Nanobody mutants against a Terrabacteria group growth inhibitor

The target is a growth inhibitor from the Terrabacteria group.

Target sequence: MMISSKPSIGDIWLAWVEFADHPNVGKVRPVVVIDVQNDTCTVVAAKITSKNLEVDSSGKCIPILDWATYGLRRPSYIRLDQKLELSFEKLLRDAPIGRLSRIYLDVISDALNNL

Starting nanobody, numbered sequentially along the chain: QVQLVESGGGLVQAGGSLRLSCAASGLTSSILIMAWFRRAPGKEREFVAAILWRPGITYYADSVKGRFTISRDHAKNTVSLQMNSLRPEDTAVYYCAADDNFYYDGDLEEKSFRYWGQGTRVTVSA

The two are predicted to dock like this:
């Protein structure tokens, strides 16, 4: 019997992220859940990117140094400048690929409060 | 943890049709993508078609577009490949593949897939 996970803050999910100007065209992309809105079945999530060319040094791009621990396939960065509101239906799989440690959650919280 | 079993291979004349099936079992709740690859005699395994389990987006190799259709059945945990207008160059062992941690940022390559079936042979005679 399979058990579906509900999203929780700190989860890393794979998500179907549509391009803004092209409905039904998108990418499967890892995201980290920052907030859960159970009343609307949505999450606020930050994109995770993997290439140096997508890394911004604005202080809102957090490297995930131990990326493999969290189910990621390559060196990765949390983009707090690239947040999304996603319905639960856009979260792929029935479970996250990993879950960030409290250290990362504290870093994220500090970065968001420094706005 | 995921086992894949292909079926439906056989001998068919050129211009004919054949439908392959792949049943997934085990820890299938995390399957994100399923695909078909094929290996012709003396050649490397090559991509044929893929489908995201949700939202159902499909991908095809150029050589099969318009002739092959990939589809999925959530209730049976199966993926199918309907192969029409078969040609002798479609002769190959066809393999079902799946992955539970795919995020697409390049070509669909065999090294992107963790789980593999044993293959089913398709022979297209002239």
């Amino acid at each position: 019997m399979m058990i579906s996970s509900k999203p929780s803050i700190g989860d890393i999910w794979l998500a179907w992220v549509e391009f803004a100007d092209h409905p039904n065209v998108g990418k499967v992309r890892p995201v980290v859940v920052i907030d859960v809105q159970n009343d609307t079945c949505t999450v606020v999530a930050a994109k995770i990117t993997s290439k140096n060319l997508e890394v911004d040094s604005s202080g809102k791009c957090i490297p995930i140094l131990d990326w493999a621990t969290y189910g990621l396939r390559r060196p990765s960065y949390i983009r707090l400048d690239q947040k999304l509101e996603l319905s639960f239906e856009k979260l792929l799989r029935d479970a996250p690929i990993g879950r960030l440690s409290r250290i990362y959650l504290d870093v994220i919280s500090d970065a968001l409060n420094n706005l | 943890q995921v086992q894949l079993v292909e079926s439906g291979g056989g001998l068919v004349q050129a211009g004919g049709s054949l439908r392959l099936s792949c049943a997934a079992s085990g820890l299938t709740s995390s399957i994100l993508i399923m695909a078909w690859f094929r290996r012709a005699p003396g050649k490397e395994r090559e991509f044929v078609a893929a489908i995201l389990w949700r939202p159902g987006i499909t991908y095809y190799a150029d050589s099969v577009k318009g002739r092959f259709t990939i589809s999925r059945d959530h209730a049976k945990n199966t993926v199918s490949l309907q192969m029409n207008s078969l040609r002798p160059e479609d002769t190959a062992v066809y393999y079902c593949a799946a992955d539970d941690n795919f995020y697409y940022d390049g070509d669909l390559e065999e090294k992107s897939f963790r789980y593999w079936g044993q293959g089913t042979r398709v022979t297209v005679s002239a």

Every structure and binding effect here comes from a prediction model's assessment of the interface, and none is measured.

The first mutant, p.Leu52Ile in CDR2, is expected to bind about as well as the starting nanobody, which remains the template. Leucine rests against target Trp16 and Val28, whereas isoleucine retains only Val28. A new salt bridge between binder Asp107 and target Arg74 may offset the lost packing.

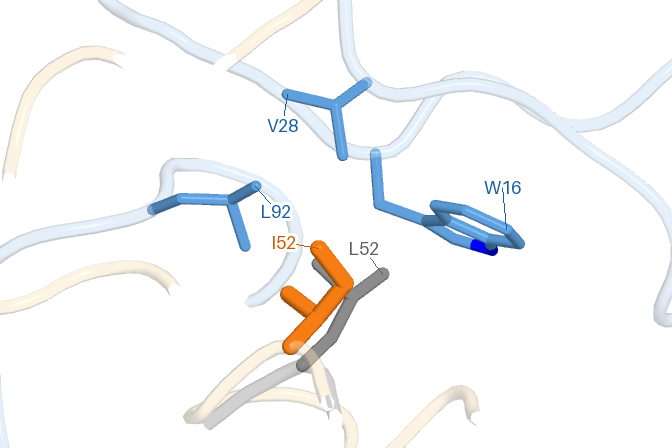
Close-up of p.Leu52Ile, with the old side chain gray, the new one orange, and target Trp16, Val28 and Leu92 blue. Dashes in these pictures mark polar contacts in a single prediction; the text follows the consensus of the predictions, so the two can differ.

With p.Asn101Trp in CDR3, a weaker binder is expected. The asparagine hydrogen-bonds to the backbone of target Gly71 and lies against target Arg73. The mutant cannot be placed reliably, so poor accommodation of the bulky indole is only an inference.

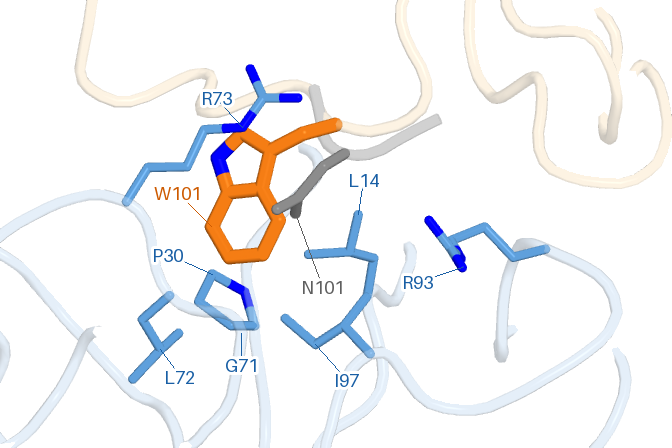
The p.Asn101Trp site with target Gly71, Leu72 and Arg73.

The CDR2 mutant p.Arg54Met is expected to be a much weaker binder. Arginine donates hydrogen bonds to the target backbone at Glu89 and Leu91, which a methionine side chain cannot do. That loss is a plausible cause, although the mutant's binding geometry is uncertain.

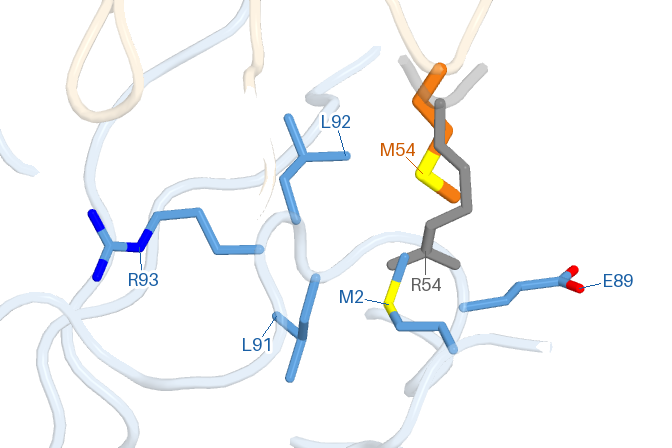
Replacement p.Arg54Met beside target Glu89, Leu91 and Leu92.

Replacement p.Leu52Asp in CDR2 is expected to give a far weaker binder. No dependable complex emerges, but the likely cost is a charge where leucine met the nonpolar surfaces of target Trp16 and Val28. This fits the tolerance for hydrophobic isoleucine.

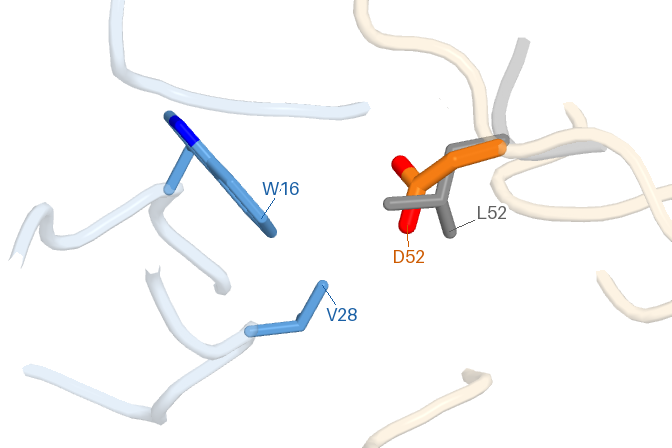
Mutant p.Leu52Asp laid onto the template's pose, with target Trp16 and Val28.

For p.Pro55Ile in CDR2, the expectation is a stronger binder, and this mutant becomes the template. Proline touches only target Trp16, while isoleucine also reaches target Leu92, probably covering the hydrophobic patch more fully. Nearby, binder Leu32 gains contact with target Leu14, and binder Arg54 adds packing against target Leu92 and a salt bridge to target Asp94.

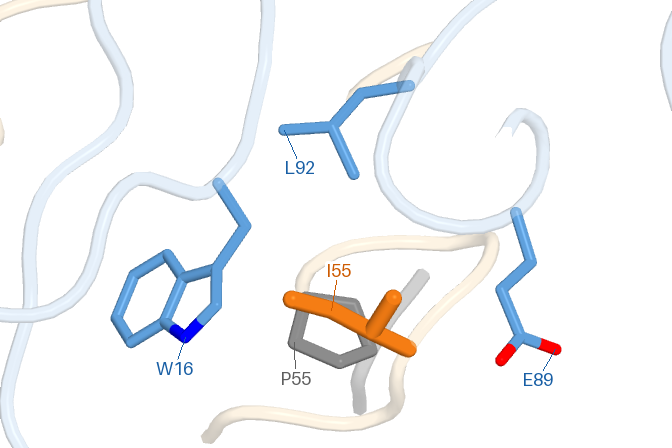
Replacement p.Pro55Ile among target Trp16, Glu89 and Leu92.

In CDR3, p.Asp107Gln is expected to make a weaker binder. Neither side chain contacts the target consistently, so the effect looks indirect. Binder Tyr104 loses its packing against target Arg29 and Arg74 and its hydrogen bond to the target Ile48 backbone. A new salt bridge from binder Asp105 to target Arg74 apparently does not compensate.

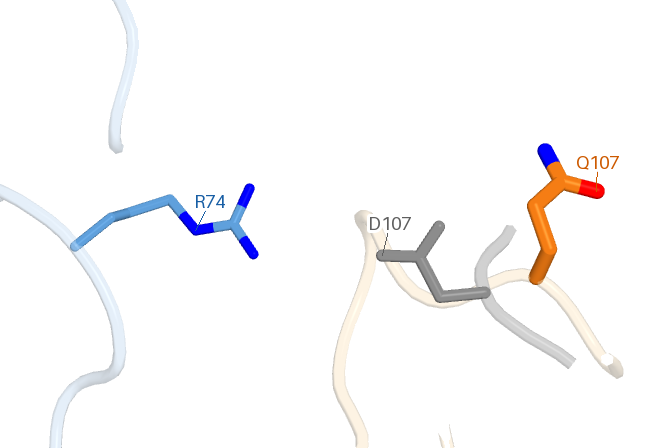
The p.Asp107Gln site with target Arg74.

A weaker binder is expected from p.Asp100Tyr in CDR3. Both residues hydrogen-bond to target Arg93 through their own backbone, so the cost may lie in the surroundings. Binder Asn101 trades its hydrogen bond to target Gly71 for one to Arg93, binder Leu32 leaves target Leu14, and binder Arg54 loses its salt bridge to target Asp94.

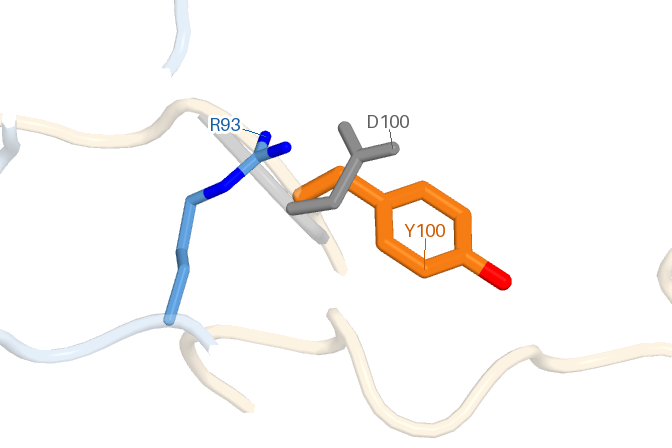
Replacement p.Asp100Tyr beside target Arg93.

Mutant p.Tyr103Asp in CDR3 is expected to be a weaker binder. Tyrosine nestles among target Leu14, Val28, Pro30 and Arg73 and hydrogen-bonds to the Arg73 backbone. Aspartate exchanges all this for a salt bridge to target Arg74, and binder Tyr104 loses its hydrogen bonds to target Val28 and Ile48. New contacts, including binder Phe102 against target Val28, seem insufficient to replace the ring.

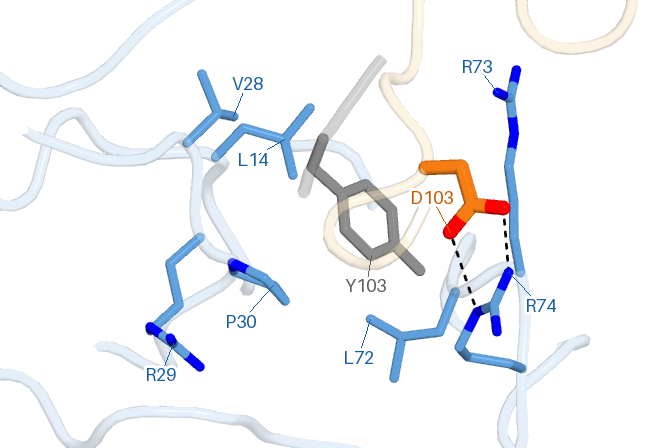
Replacement p.Tyr103Asp with target Leu14, Val28, Pro30, Arg73 and Arg74.

At the same position, p.Tyr103Ile is expected to yield a much weaker binder. Isoleucine keeps only the contact with target Pro30, suggesting that hydrophobicity without tyrosine's reach and hydroxyl is not enough. Binder Tyr104 also loses contacts, and binder Arg114 approaches the like charge of target Arg73.

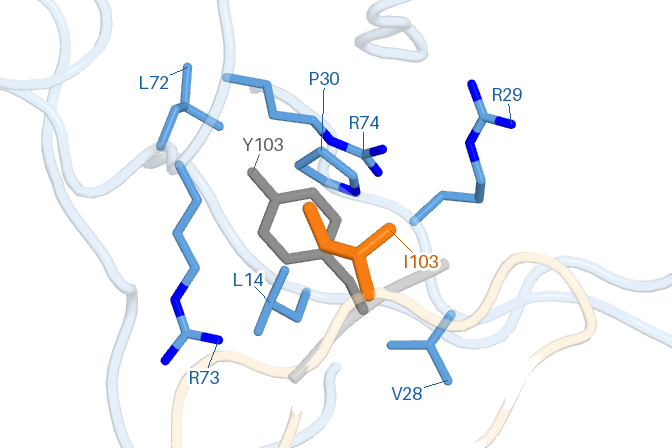
Replacement p.Tyr103Ile with target Leu14, Val28, Pro30 and Arg73.

The neighboring CDR3 mutant, p.Tyr104Asp, is expected to be a stronger binder and takes over as the template. Tyrosine lies against target Arg29, Pro30, Ser50 and Arg74 and hydrogen-bonds to the target Ile48 backbone. Aspartate instead forms salt bridges with Arg29 and Arg74, while preserving the main-chain hydrogen bond with target Val28. A carboxylate apparently suits this basic patch better than a ring.

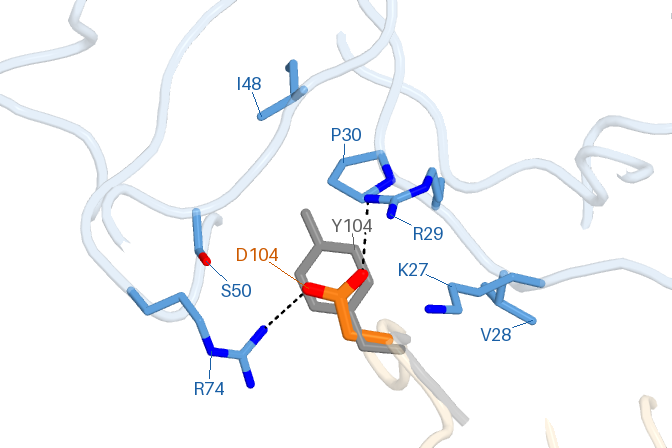
The p.Tyr104Asp site with target Val28, Arg29 and Arg74.

With p.Asn101Tyr in CDR3, the nanobody is expected to be a far weaker binder. The new ring reaches target Leu14, Leu72, Arg73 and Ile97, and its hydrogen bond goes to the target backbone at Arg73 instead of Gly71. Meanwhile, binder Tyr103 loses its packing and hydrogen bond with Arg73, so the tyrosines may compete for the same site.

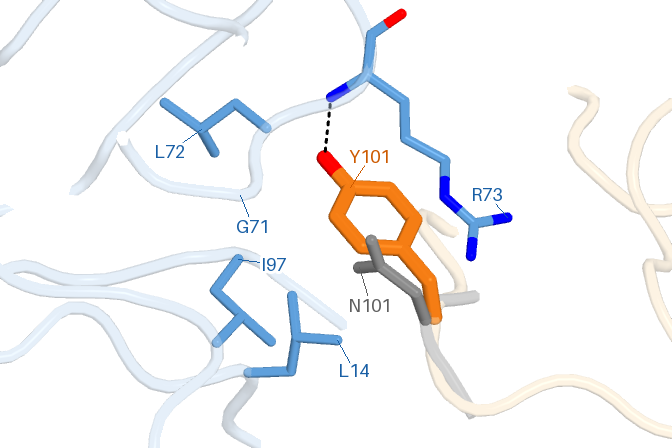
Replacement p.Asn101Tyr among target Leu14, Gly71, Arg73 and Ile97.

Introducing p.Tyr103Arg in CDR3 is expected to produce a much weaker binder. Of tyrosine's broad contacts, arginine retains only packing against target Arg73, whose positive charge probably repels it. Binder Asp104 also loses its main-chain hydrogen bond with target Val28.

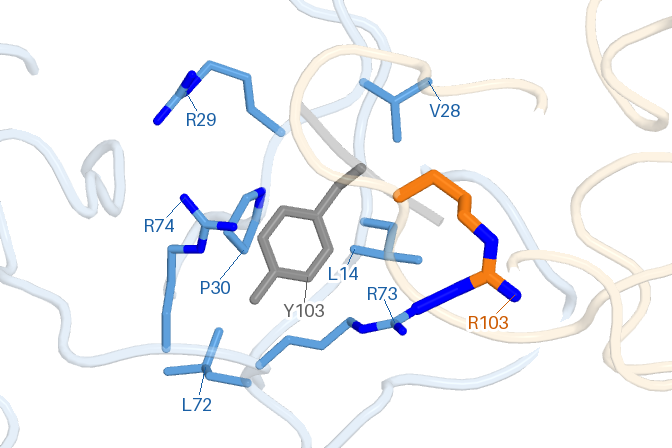
The p.Tyr103Arg site with target Val28, Pro30, Arg73 and Arg74.

The CDR3 charge reversal p.Asp105Lys is expected to make a far weaker binder. Aspartate only grazes target Lys27, and lysine finds no lasting partner, so direct contacts hardly explain so large an effect. Positive charge may be unwelcome near this basic surface. The main-chain hydrogen bond with target Val28 also moves from binder Asp104 to Tyr103, suggesting that the loop slips.

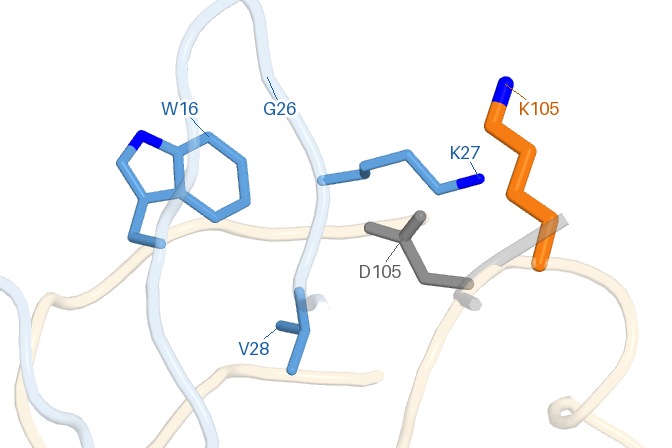
Replacement p.Asp105Lys beside target Gly26, Lys27 and Val28.

In CDR1, p.Leu32Val is expected to give a stronger binder and is carried into the template. Valine keeps leucine's packing against target Leu92 and Arg93 but gives up target Leu14. The smaller side chain may fit more easily, though the contacts alone do not explain the gain.

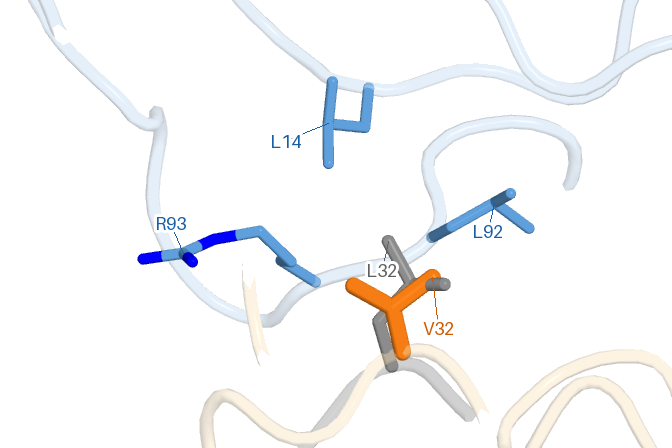
Replacement p.Leu32Val with target Leu14, Leu92 and Arg93.

Mutant p.Ser29Asn in CDR1 is expected to be neither a stronger nor a weaker binder, so the template keeps serine. A glancing contact with target Asp94 becomes fuller with asparagine, but seems to contribute little.

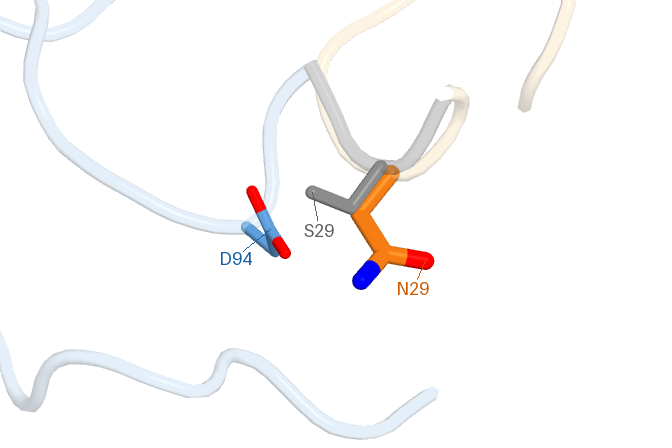
The p.Ser29Asn site with target Asp94.

Repeated on the template that now includes Val32 and Asp104, p.Tyr103Ile is expected to be a weaker binder. Isoleucine touches target Leu14 and Pro30 but loses Val28, Arg73 and Arg74, including the hydrogen bond to the Arg73 backbone. The salt bridge to target Arg74 passes from binder Asp104 to Asp105. Again, the shorter side chain seems unable to span tyrosine's site.

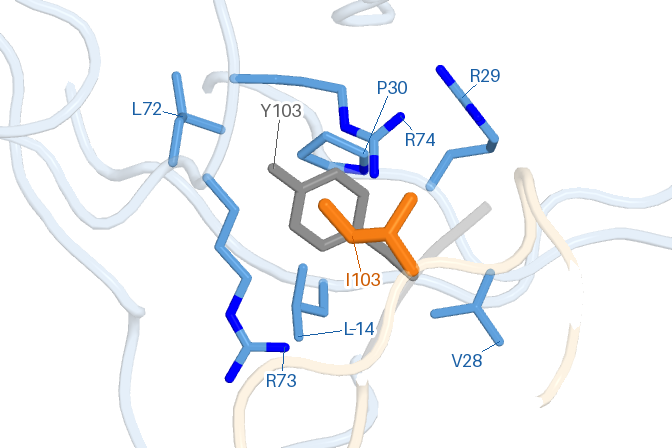
Replacement p.Tyr103Ile among target Leu14, Pro30, Arg73 and Arg74.

Also repeated on this template, p.Asn101Tyr is expected to be a much weaker binder. The ring contacts target Leu14, Arg73 and Ile97, but the hydrogen bond to target Gly71 disappears. Binder Tyr103 gives up target Leu14, Val28 and its hydrogen bond to Arg73, and meets target Ser50 instead. This supports the idea that bulk at position 101 displaces Tyr103.

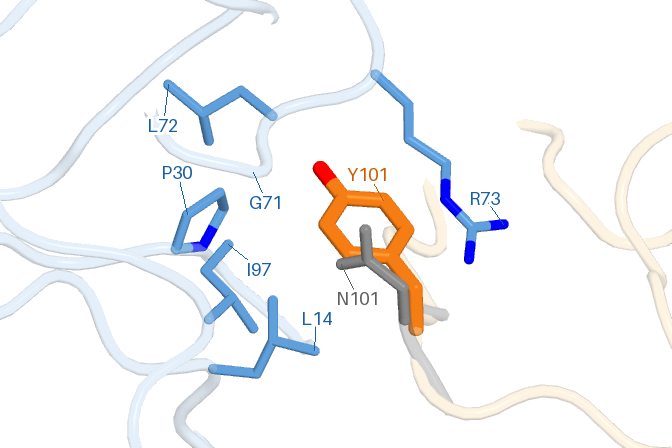
The p.Asn101Tyr site with target Leu14, Pro30, Gly71, Arg73 and Ile97.

For p.Arg54Trp in CDR2, a weaker binder is expected. In this template, arginine hydrogen-bonds to the target backbone at Leu91 and Arg93 and leans on Leu92. Tryptophan keeps Leu92 and adds target Met1 and Met2, but loses the hydrogen bonds. As with methionine, nonpolar surface appears a poor substitute for them.

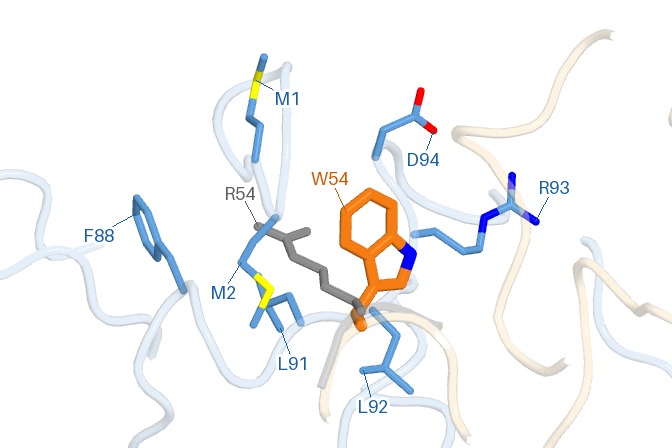
Replacement p.Arg54Trp with target Met1, Met2, Leu91, Leu92 and Arg93.

The best design overall combines p.Leu32Val, p.Pro55Ile and p.Tyr104Asp. It is expected to be a much stronger binder than the starting nanobody, and its interface is predicted with confidence.

Final sequence: QVQLVESGGGLVQAGGSLRLSCAASGLTSSIVIMAWFRRAPGKEREFVAAILWRIGITYYADSVKGRFTISRDHAKNTVSLQMNSLRPEDTAVYYCAADDNFYDDGDLEEKSFRYWGQGTRVTVSA

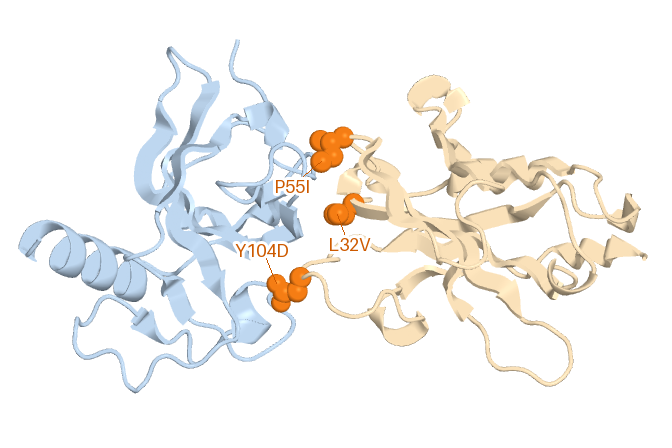
The whole final complex, with the target pale blue, the binder pale orange and the side chains that differ from the start as orange spheres.

Against this target, the predictions favor aliphatic side chains in CDR1 and CDR2: binder Leu52, Ile55 and Ile57 around target Trp16, with binder Val32 and Ile55 against target Leu92. Among them, position 54 does best as arginine, donating hydrogen bonds to the target backbone.

In CDR3, they favor Tyr103 spanning target Leu14, Val28 and Pro30 and bonding to the target Arg73 backbone, with a compact, polar Asn101 reaching target Gly71. Acidic residues suit the basic surface nearby: binder Asp104 pairs with target Arg29 and Arg74, and binder Asp99, never varied, pairs with target Arg73. Aspartate is also preferred to the replacements tried at binder positions 100, 105 and 107.

The predictions disfavor an acidic residue at binder position 52, hydrophobic replacements at 54, large aromatics at 100 or 101, loss of the tyrosine at 103, and positive charge at 103 or 105.